Biochemist: What surface does the binder cover on this target, histone acetyltransferase HPA2 and related acetyltransferase, from Rhodospirillales?
The target sequence is: MSVCVRPARPEDSGDILRLLRLLAAFEGEPDGVVTTEDTIRADGFGPERRFEALLAEVDGAVRGMAVLYQAYSSWRGAPTLVVHDLFVDEAARGTGAGKTLLSAAAALAMERGCCRMDVNVVAWNAEGRKFYERQGFAALPDWLPHRLDRQGMERLVGAGRIGGQGGQPPCG
The starting 70-residue minibinder is: MVTLSKLRYAKDPKAAFEKYLLQVERHKKRAEEQVERAKDPKEKEEFKKIAKEAFEMYEKEAEKMKKLLN

Computed backbone of the complex, before any changes:
């Protein structure tokens, strides 16, 4: 059994979508994937790439992926690499494909001068949390993720305009 | 998952809360499957603790949502 990790190509967009749907089902959100193959192709492989992907092939079949994007540490003055999704399907479990994907992502991060890698794992996913701890990731329990959805952003922009106080907070 | 903010501004808050409860049940099932398949007794106990903590977080959020529906 052989594991090979490689960058994704535009023709892999269907496999990426398939794996995203499998990941969503695994995470208990089977209806959560609303992107399309065309959107994946445009945003992953178009002129202004918004994400990138690594694929794990096990015995010649695409069985896993890492979806990545670059962010930035303003305090370090350096890029960071976010592993947004890491998934290996059931047929390839126990092959080391997940570790191989993560190792390849780390190599890419080092090549780009990134100062760290970041990953989020859902709180109930004990297997995922254990996997990342084994690879040396440290949980950051002092940080609390906060999110504002599209409607919230619309309300926030509107409140600034309706408030009549210049619509912007003073620069500090 | 359905959030407290999404519930507060939903056109049908009761339906959004029901969706939240269904999402929690799916997550519980996935976490219980991980506990069941863990073979090492120390690992299995660790996974039970992780699941319990996550489910307590879901319960706290559900109580906040119930208050909004009242």
């Amino acid at each position: 059994m052989s594991v090979c990790v490689r960058p994704a190509r535009p023709e892999d967009s269907g496999d990426i979508l398939r794996l995203l749907r499998l990941l969503a089902a695994f995470e208990g959100e089977p209806d959560g994937v609303v992107t399309t193959e065309d959107t994946i192709r445009a945003d992953g492989f178009g002129p202004e790439r918004r994400f990138e992907a690594l694929l794990a092939e096990v015995d010649g079949a695409v069985r896993g992926m890492a979806v990545l994007y670059q962010a930035y540490s303003s305090w370090r003055g350096a890029p960071t690499l976010v592993v947004h999704d890491l998934f290996v399907d059931e047929a390839a479990r126990g092959t080391g494909a997940g570790k191989t994907l993560l190792s390849a992502a780390a190599a890419l991060a080092m090549e780009r001068g990134c100062c760290r890698m970041d990953v989020n794992v859902v709180a109930w996913n004990a297997e995922g949390r254990k996997f990342y701890e084994r690879q040396g990731f440290a949980a950051l329990p002092d940080w609390l993720p906060h999110r504002l959805d599209r409607q919230g952003m619309e309300r926030l922009v509107g409140a600034g305009r309706i408030g009549g106080q210049g619509g912007q907070p003073p620069c500090g | 998952m359905v959030t407290l903010s999404k519930l507060r501004y939903a056109k049908d808050p009761k339906a959004a809360f029901e969706k939240y409860l269904l999402q929690v049940e799916r997550h519980k099932k996935r976490a219980e499957e991980q506990v069941e398949r863990a073979k090492d007794p120390k690992e299995k106990e660790e996974f039970k603790k992780i699941a319990k903590e996550a489910f307590e977080m879901y319960e706290k959020e559900a109580e906040k949502m119930k208050k909004l529906l009242n």

Structural biologist: The binder's second and third helices cover target W124, the neighboring stretch from F26 to P30, and a helix carrying E127, K130 and R134. Its first helix reaches target D149 and R155. All structures and binding effects here are computed, not measured.

Biochemist: The starting design is the parent, our best so far. Is E46K+A54L predicted to strengthen or weaken binding?

Structural biologist: Predicted to weaken it greatly, with no reliable bound structure. Binder E46 pairs with target K130, so lysine would turn attraction into repulsion. Leucine may also crowd target A123 and W124, where the small A54 fits.

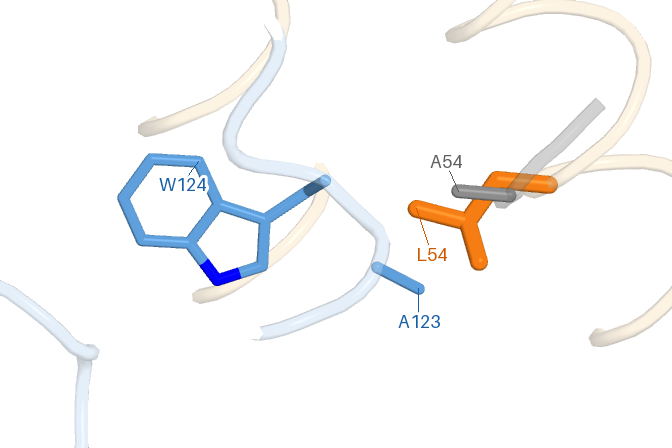
A54L beside target A123 and W124, with the old side chain gray, the new one orange and target residues blue. Here and below, any dashes link polar atoms that lie close in one sampled model; the text goes by what most predictions agree on, which may be fewer bonds.

Biochemist: How would you classify predicted binding with Y9M+Q23E?

Structural biologist: Decreased. Methionine still rests against target R155, as tyrosine does. But Q23 hydrogen-bonds to target E29, and glutamate replaces that bond with a probably unfavorable meeting of negative charges.

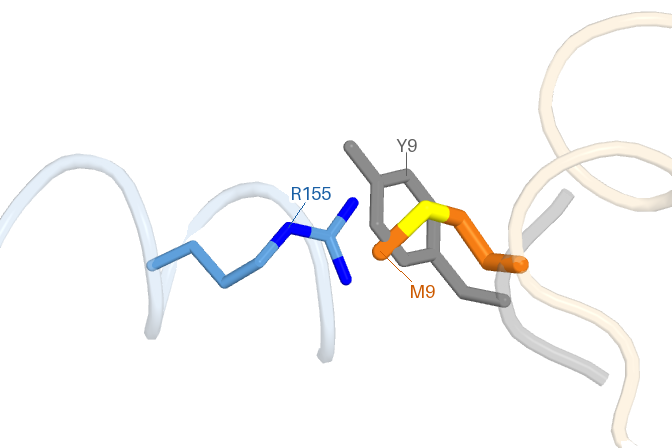
Y9M beside target R155.

Biochemist: Does S5Y+Q23H make it bind better?

Structural biologist: No, predicted binding is worse. Serine only grazes target R155, while tyrosine hydrogen-bonds to it and reaches L148. Histidine trades the bond to target E29 for one to the G28 backbone, and binder A31 leaves target W124. The gains apparently don't cover the losses.

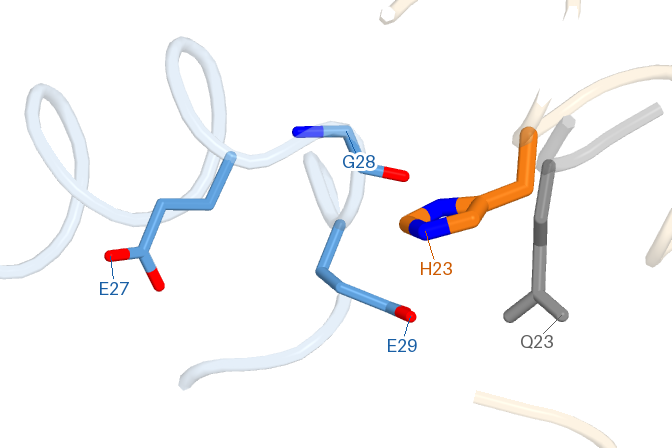
Q23H beside target E27, G28 and E29.

Biochemist: Should K6Y+Q34R strengthen or weaken binding?

Structural biologist: It is predicted to weaken it sharply, leaving the placement uncertain. K6 only brushes target D149, but Q34 hydrogen-bonds to target N125 and the backbone of A126 and E127. Arginine may not fit that network, though the tyrosine could contribute too.

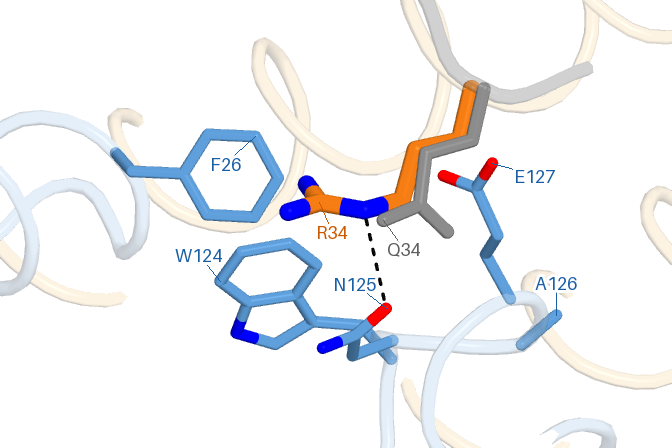
Q34R beside target F26 and W124 through E127.

Biochemist: In this trial, does R26K+R37Q leave binding increased, decreased or unchanged?

Structural biologist: Greatly decreased in the prediction, with no dependable complex. Binder R26 lies against target G28 and P30, and lysine lacks its flat guanidinium group. R37 sits near the positive target R93 but forms a salt bridge with E127, which glutamine cannot supply.

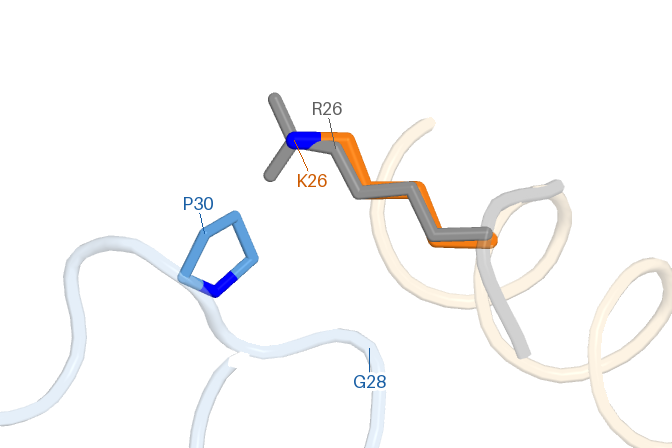
R26K beside target G28 and P30.

Biochemist: Is Y9I+A31V any better?

Structural biologist: No, it is predicted to bind worse. Position 9 shifts its contact from target R155 to Q151. Valine keeps alanine's contact with target W124, but binder Y58 loses its own, perhaps because the extra bulk disturbs the fit.

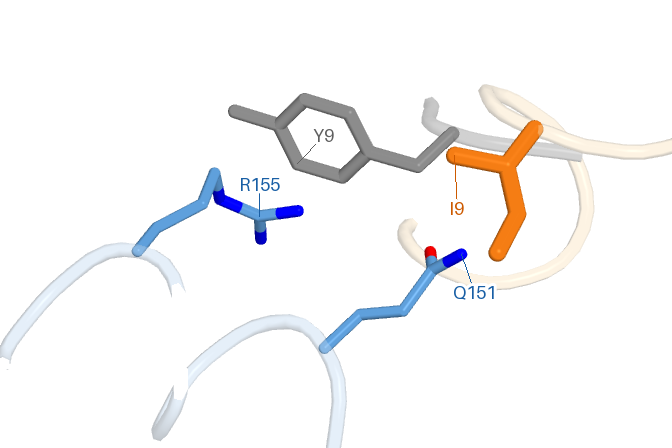
Y9I beside target Q151 and R155.

Biochemist: Would K6D+E36A strengthen or weaken binding?

Structural biologist: Neither; predicted binding stays about the same. Aspartate puts a like charge near target D149, and position 36 has no lasting target contact either way. Binder Y58 leaves target W124 here too, so that loss alone may not explain the previous trial.

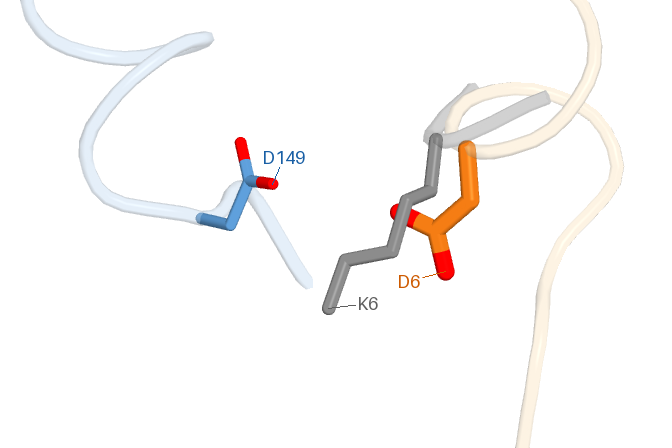
K6D beside target D149.

Biochemist: Where do you class R30Q+Q34M?

Structural biologist: Predicted binding is decreased. Position 30 still touches target F26 and W124 but loses its backbone bonds to A25 and F26. Methionine covers target N125 through E127 without glutamine's hydrogen bonds, and binder Q23 releases target E29. New contacts, including a salt bridge from binder R26 to target D31, seem not to compensate.

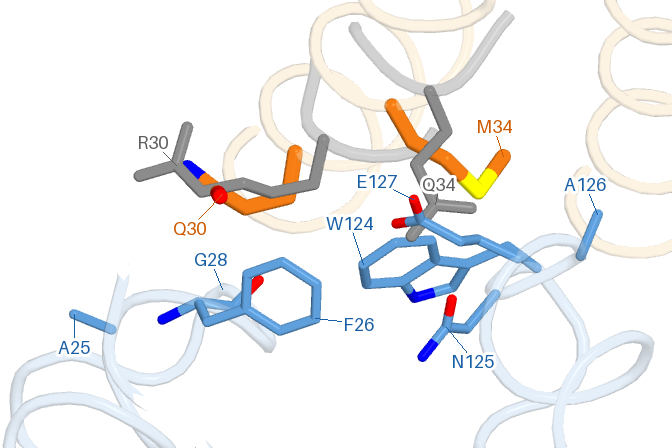
Q34M and R30Q beside target A25, F26, G28 and W124 through E127.

Biochemist: Does K6Q+H27R improve binding?

Structural biologist: Yes, predicted binding goes up, and this becomes the parent. Like histidine, arginine bonds to the target E27 backbone and touches W124. It gives up a hydrogen bond to W124 but turns the one to E29 into a salt bridge. Binder F55 now meets target W124 as A31 recedes. Q6 still only skims target D149, so arginine is the likelier cause.

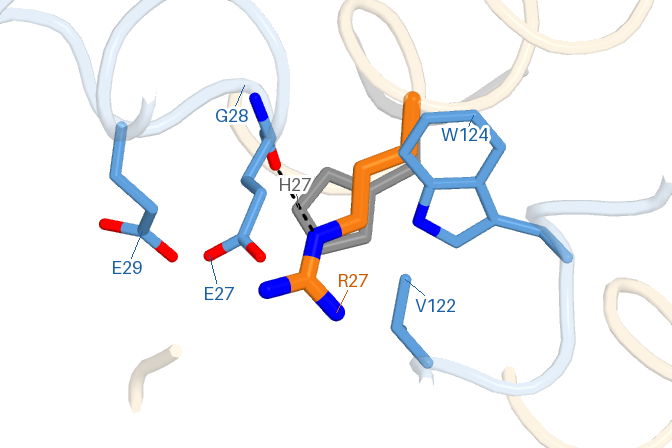
H27R beside target E27, G28, E29, V122 and W124.

Biochemist: From that parent, is A31S+F47Q expected to strengthen or weaken binding?

Structural biologist: Expected to weaken it greatly. Serine, like alanine, hardly reaches target W124. F47 covers target A126 and E127, whereas glutamine keeps only A126. The salt bridges from binder E43 and E46 to target R134 and K130 vanish too, suggesting that the ring steadies this part of helix 3.

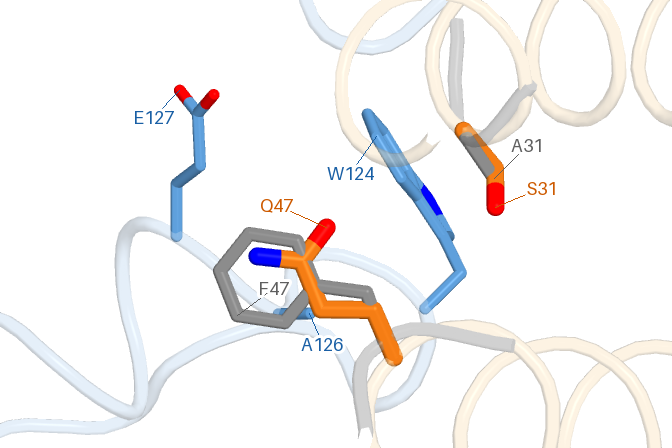
F47Q and A31S beside target W124, A126 and E127.

Biochemist: How do you classify A31V+Q34N?

Structural biologist: Predicted binding is sharply decreased, and the binder finds no settled position. Asparagine keeps the amide but is a carbon shorter, so it may fall short of target N125 and the adjoining backbone. Valine also adds bulk near target W124.

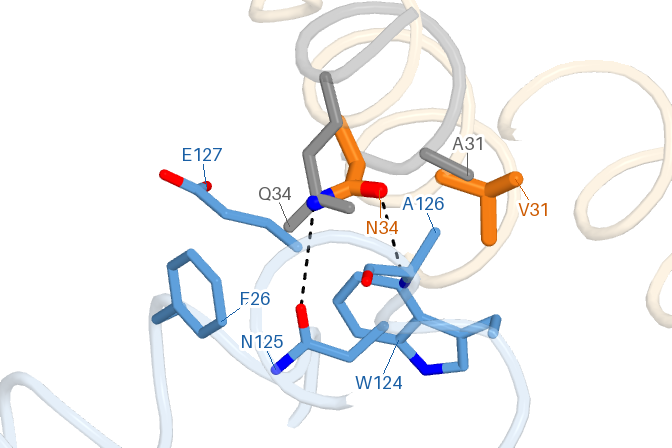
Q34N and A31V beside target F26 and W124 through E127.

Biochemist: Does A31Q+E43L bind better?

Structural biologist: No, far worse in the prediction, without a trustworthy pose. Leucine cannot make E43's salt bridge to target R134, and glutamine puts a longer, polar side chain near target W124. Their effects can't be separated.

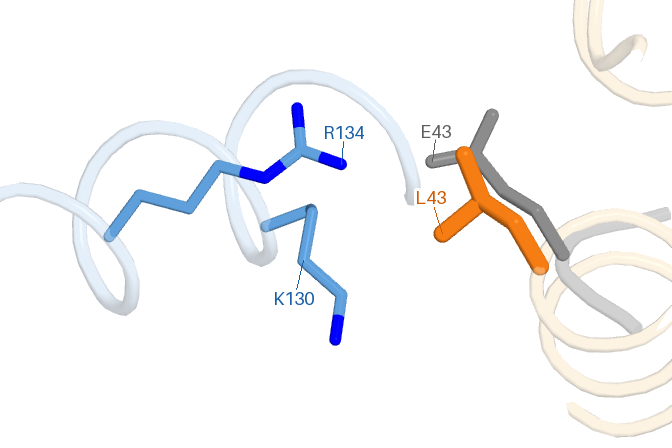
E43L beside target K130 and R134.

Biochemist: Stronger or weaker with Q23F+I50V?

Structural biologist: Predicted to be weaker. Phenylalanine touches target E29 without glutamine's hydrogen bond, and binder R27 loses its salt bridge there, perhaps displaced by the ring. Valine retains isoleucine's contacts with target W124, A126 and R129, though it fills less space.

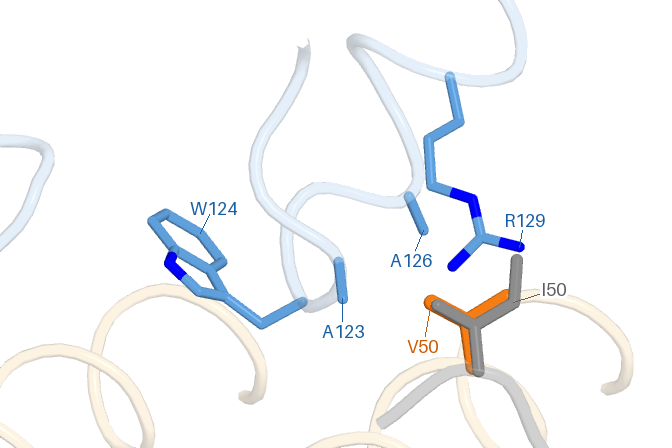
I50V beside target A123, W124, A126 and R129.

Biochemist: Increased, decreased or unchanged for E43Y+E46L?

Structural biologist: Predicted binding is greatly decreased, and the binding arrangement is unresolved. The swaps remove the acids that pair with target R134 and K130. Relieving E46's repulsion from target E133 apparently isn't enough.

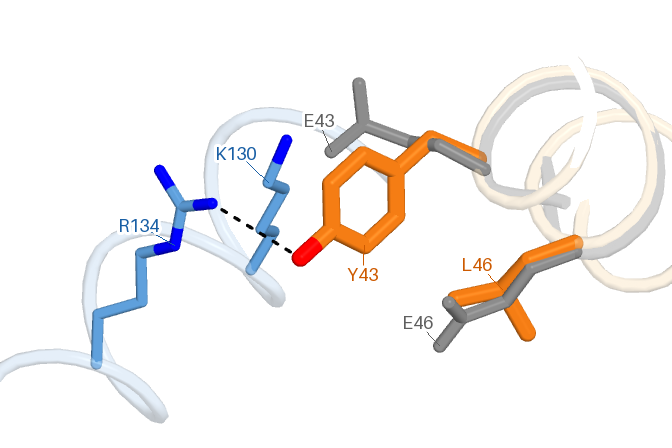
E43Y and E46L beside target K130 and R134.

Biochemist: Does R27I+F47H help binding?

Structural biologist: No, it is predicted to bind worse. Isoleucine touches target E27 and W124 but forfeits arginine's backbone bond and its salt bridge to E29. Histidine, like glutamine at 47, keeps target A126 and loses E127, and binder E43 again parts from target R134.

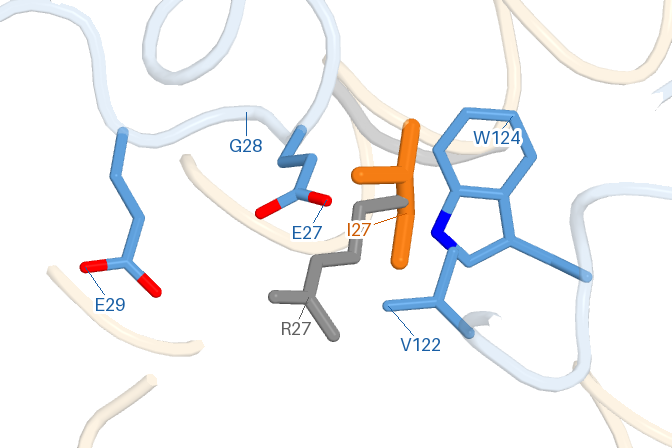
R27I beside target E27, G28, E29, V122 and W124.

Biochemist: Is A31W+I50V predicted to strengthen or weaken binding?

Structural biologist: To weaken it greatly, with no credible placement. Both positions face target W124. The earlier I50V variant stays in place, so I suspect the tryptophan is too large for alanine's space.

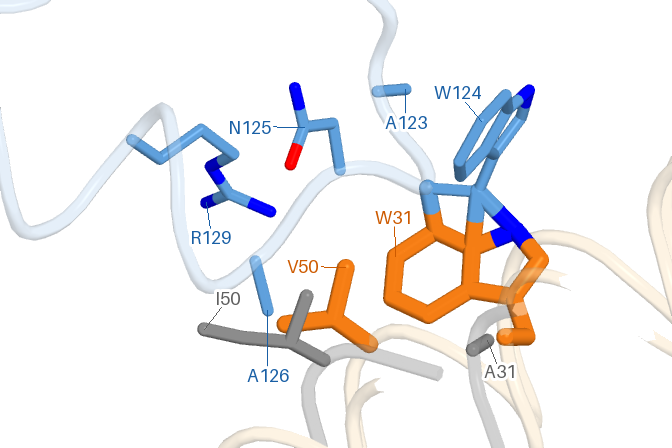
I50V and A31W beside target A123 through A126 and R129.

Biochemist: How would you classify Q23I+R30E?

Structural biologist: Predicted binding is increased, making this the parent. Isoleucine loses the hydrogen bond to target E29 but nestles against both G28 and E29. In the preceding parent, R30 already lacks its backbone bonds, and glutamate keeps its contacts with target F26 and W124, despite a like charge near E127. Binder Q6 gains a hydrogen bond to target D149, and binder R26 one to the G28 backbone. A better overall fit is plausible, but neither swap earns the credit alone.

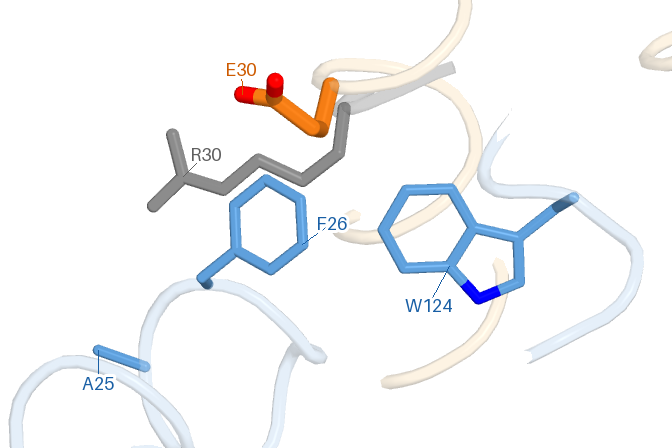
R30E beside target A25, F26 and W124.

Biochemist: Which design is best overall?

Structural biologist: That one, carrying K6Q+Q23I+H27R+R30E. It is predicted to bind far better than the start, with a confidently modelled interface.
Its sequence is: MVTLSQLRYAKDPKAAFEKYLLIVERRKKEAEEQVERAKDPKEKEEFKKIAKEAFEMYEKEAEKMKKLLN

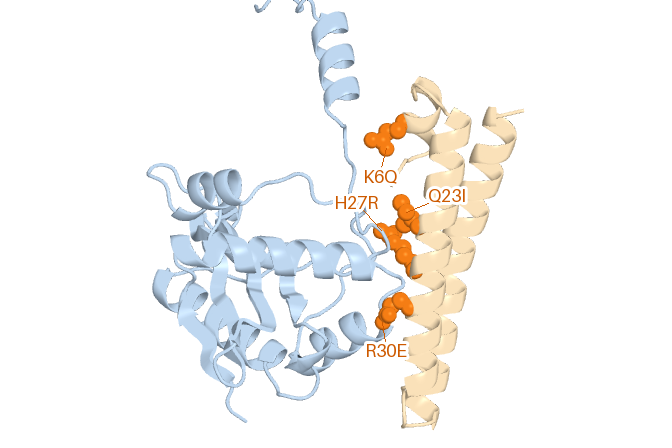
The final complex, with the target pale blue, the binder pale orange and side chains that differ from the start as orange spheres.

Biochemist: So what does this target want from a binder?

Structural biologist: The swaps come in pairs, so preferences at single positions are inferences. The predictions favor enclosing target W124 with the binder's nonpolar I50, A54, F55 and Y58 and the side chains of R27 and E30, while keeping positions 31 and 54 small.

Along target E27 to P30, they favor binder arginines at 26 and 27, the latter paired with E29, and isoleucine at 23. Along target N125 to R134, they favor binder Q34 for hydrogen bonds, a nonpolar ring at 47, and complementary charges: binder R37, E43 and E46 opposite target E127, R134 and K130. At the edge, binder Q6 and Y9 suit target D149 and R155.

They disfavor an acid or ring at binder position 23, extra bulk at 31, a polar residue at 47, replacing Q34, and removing the acids at 43 and 46.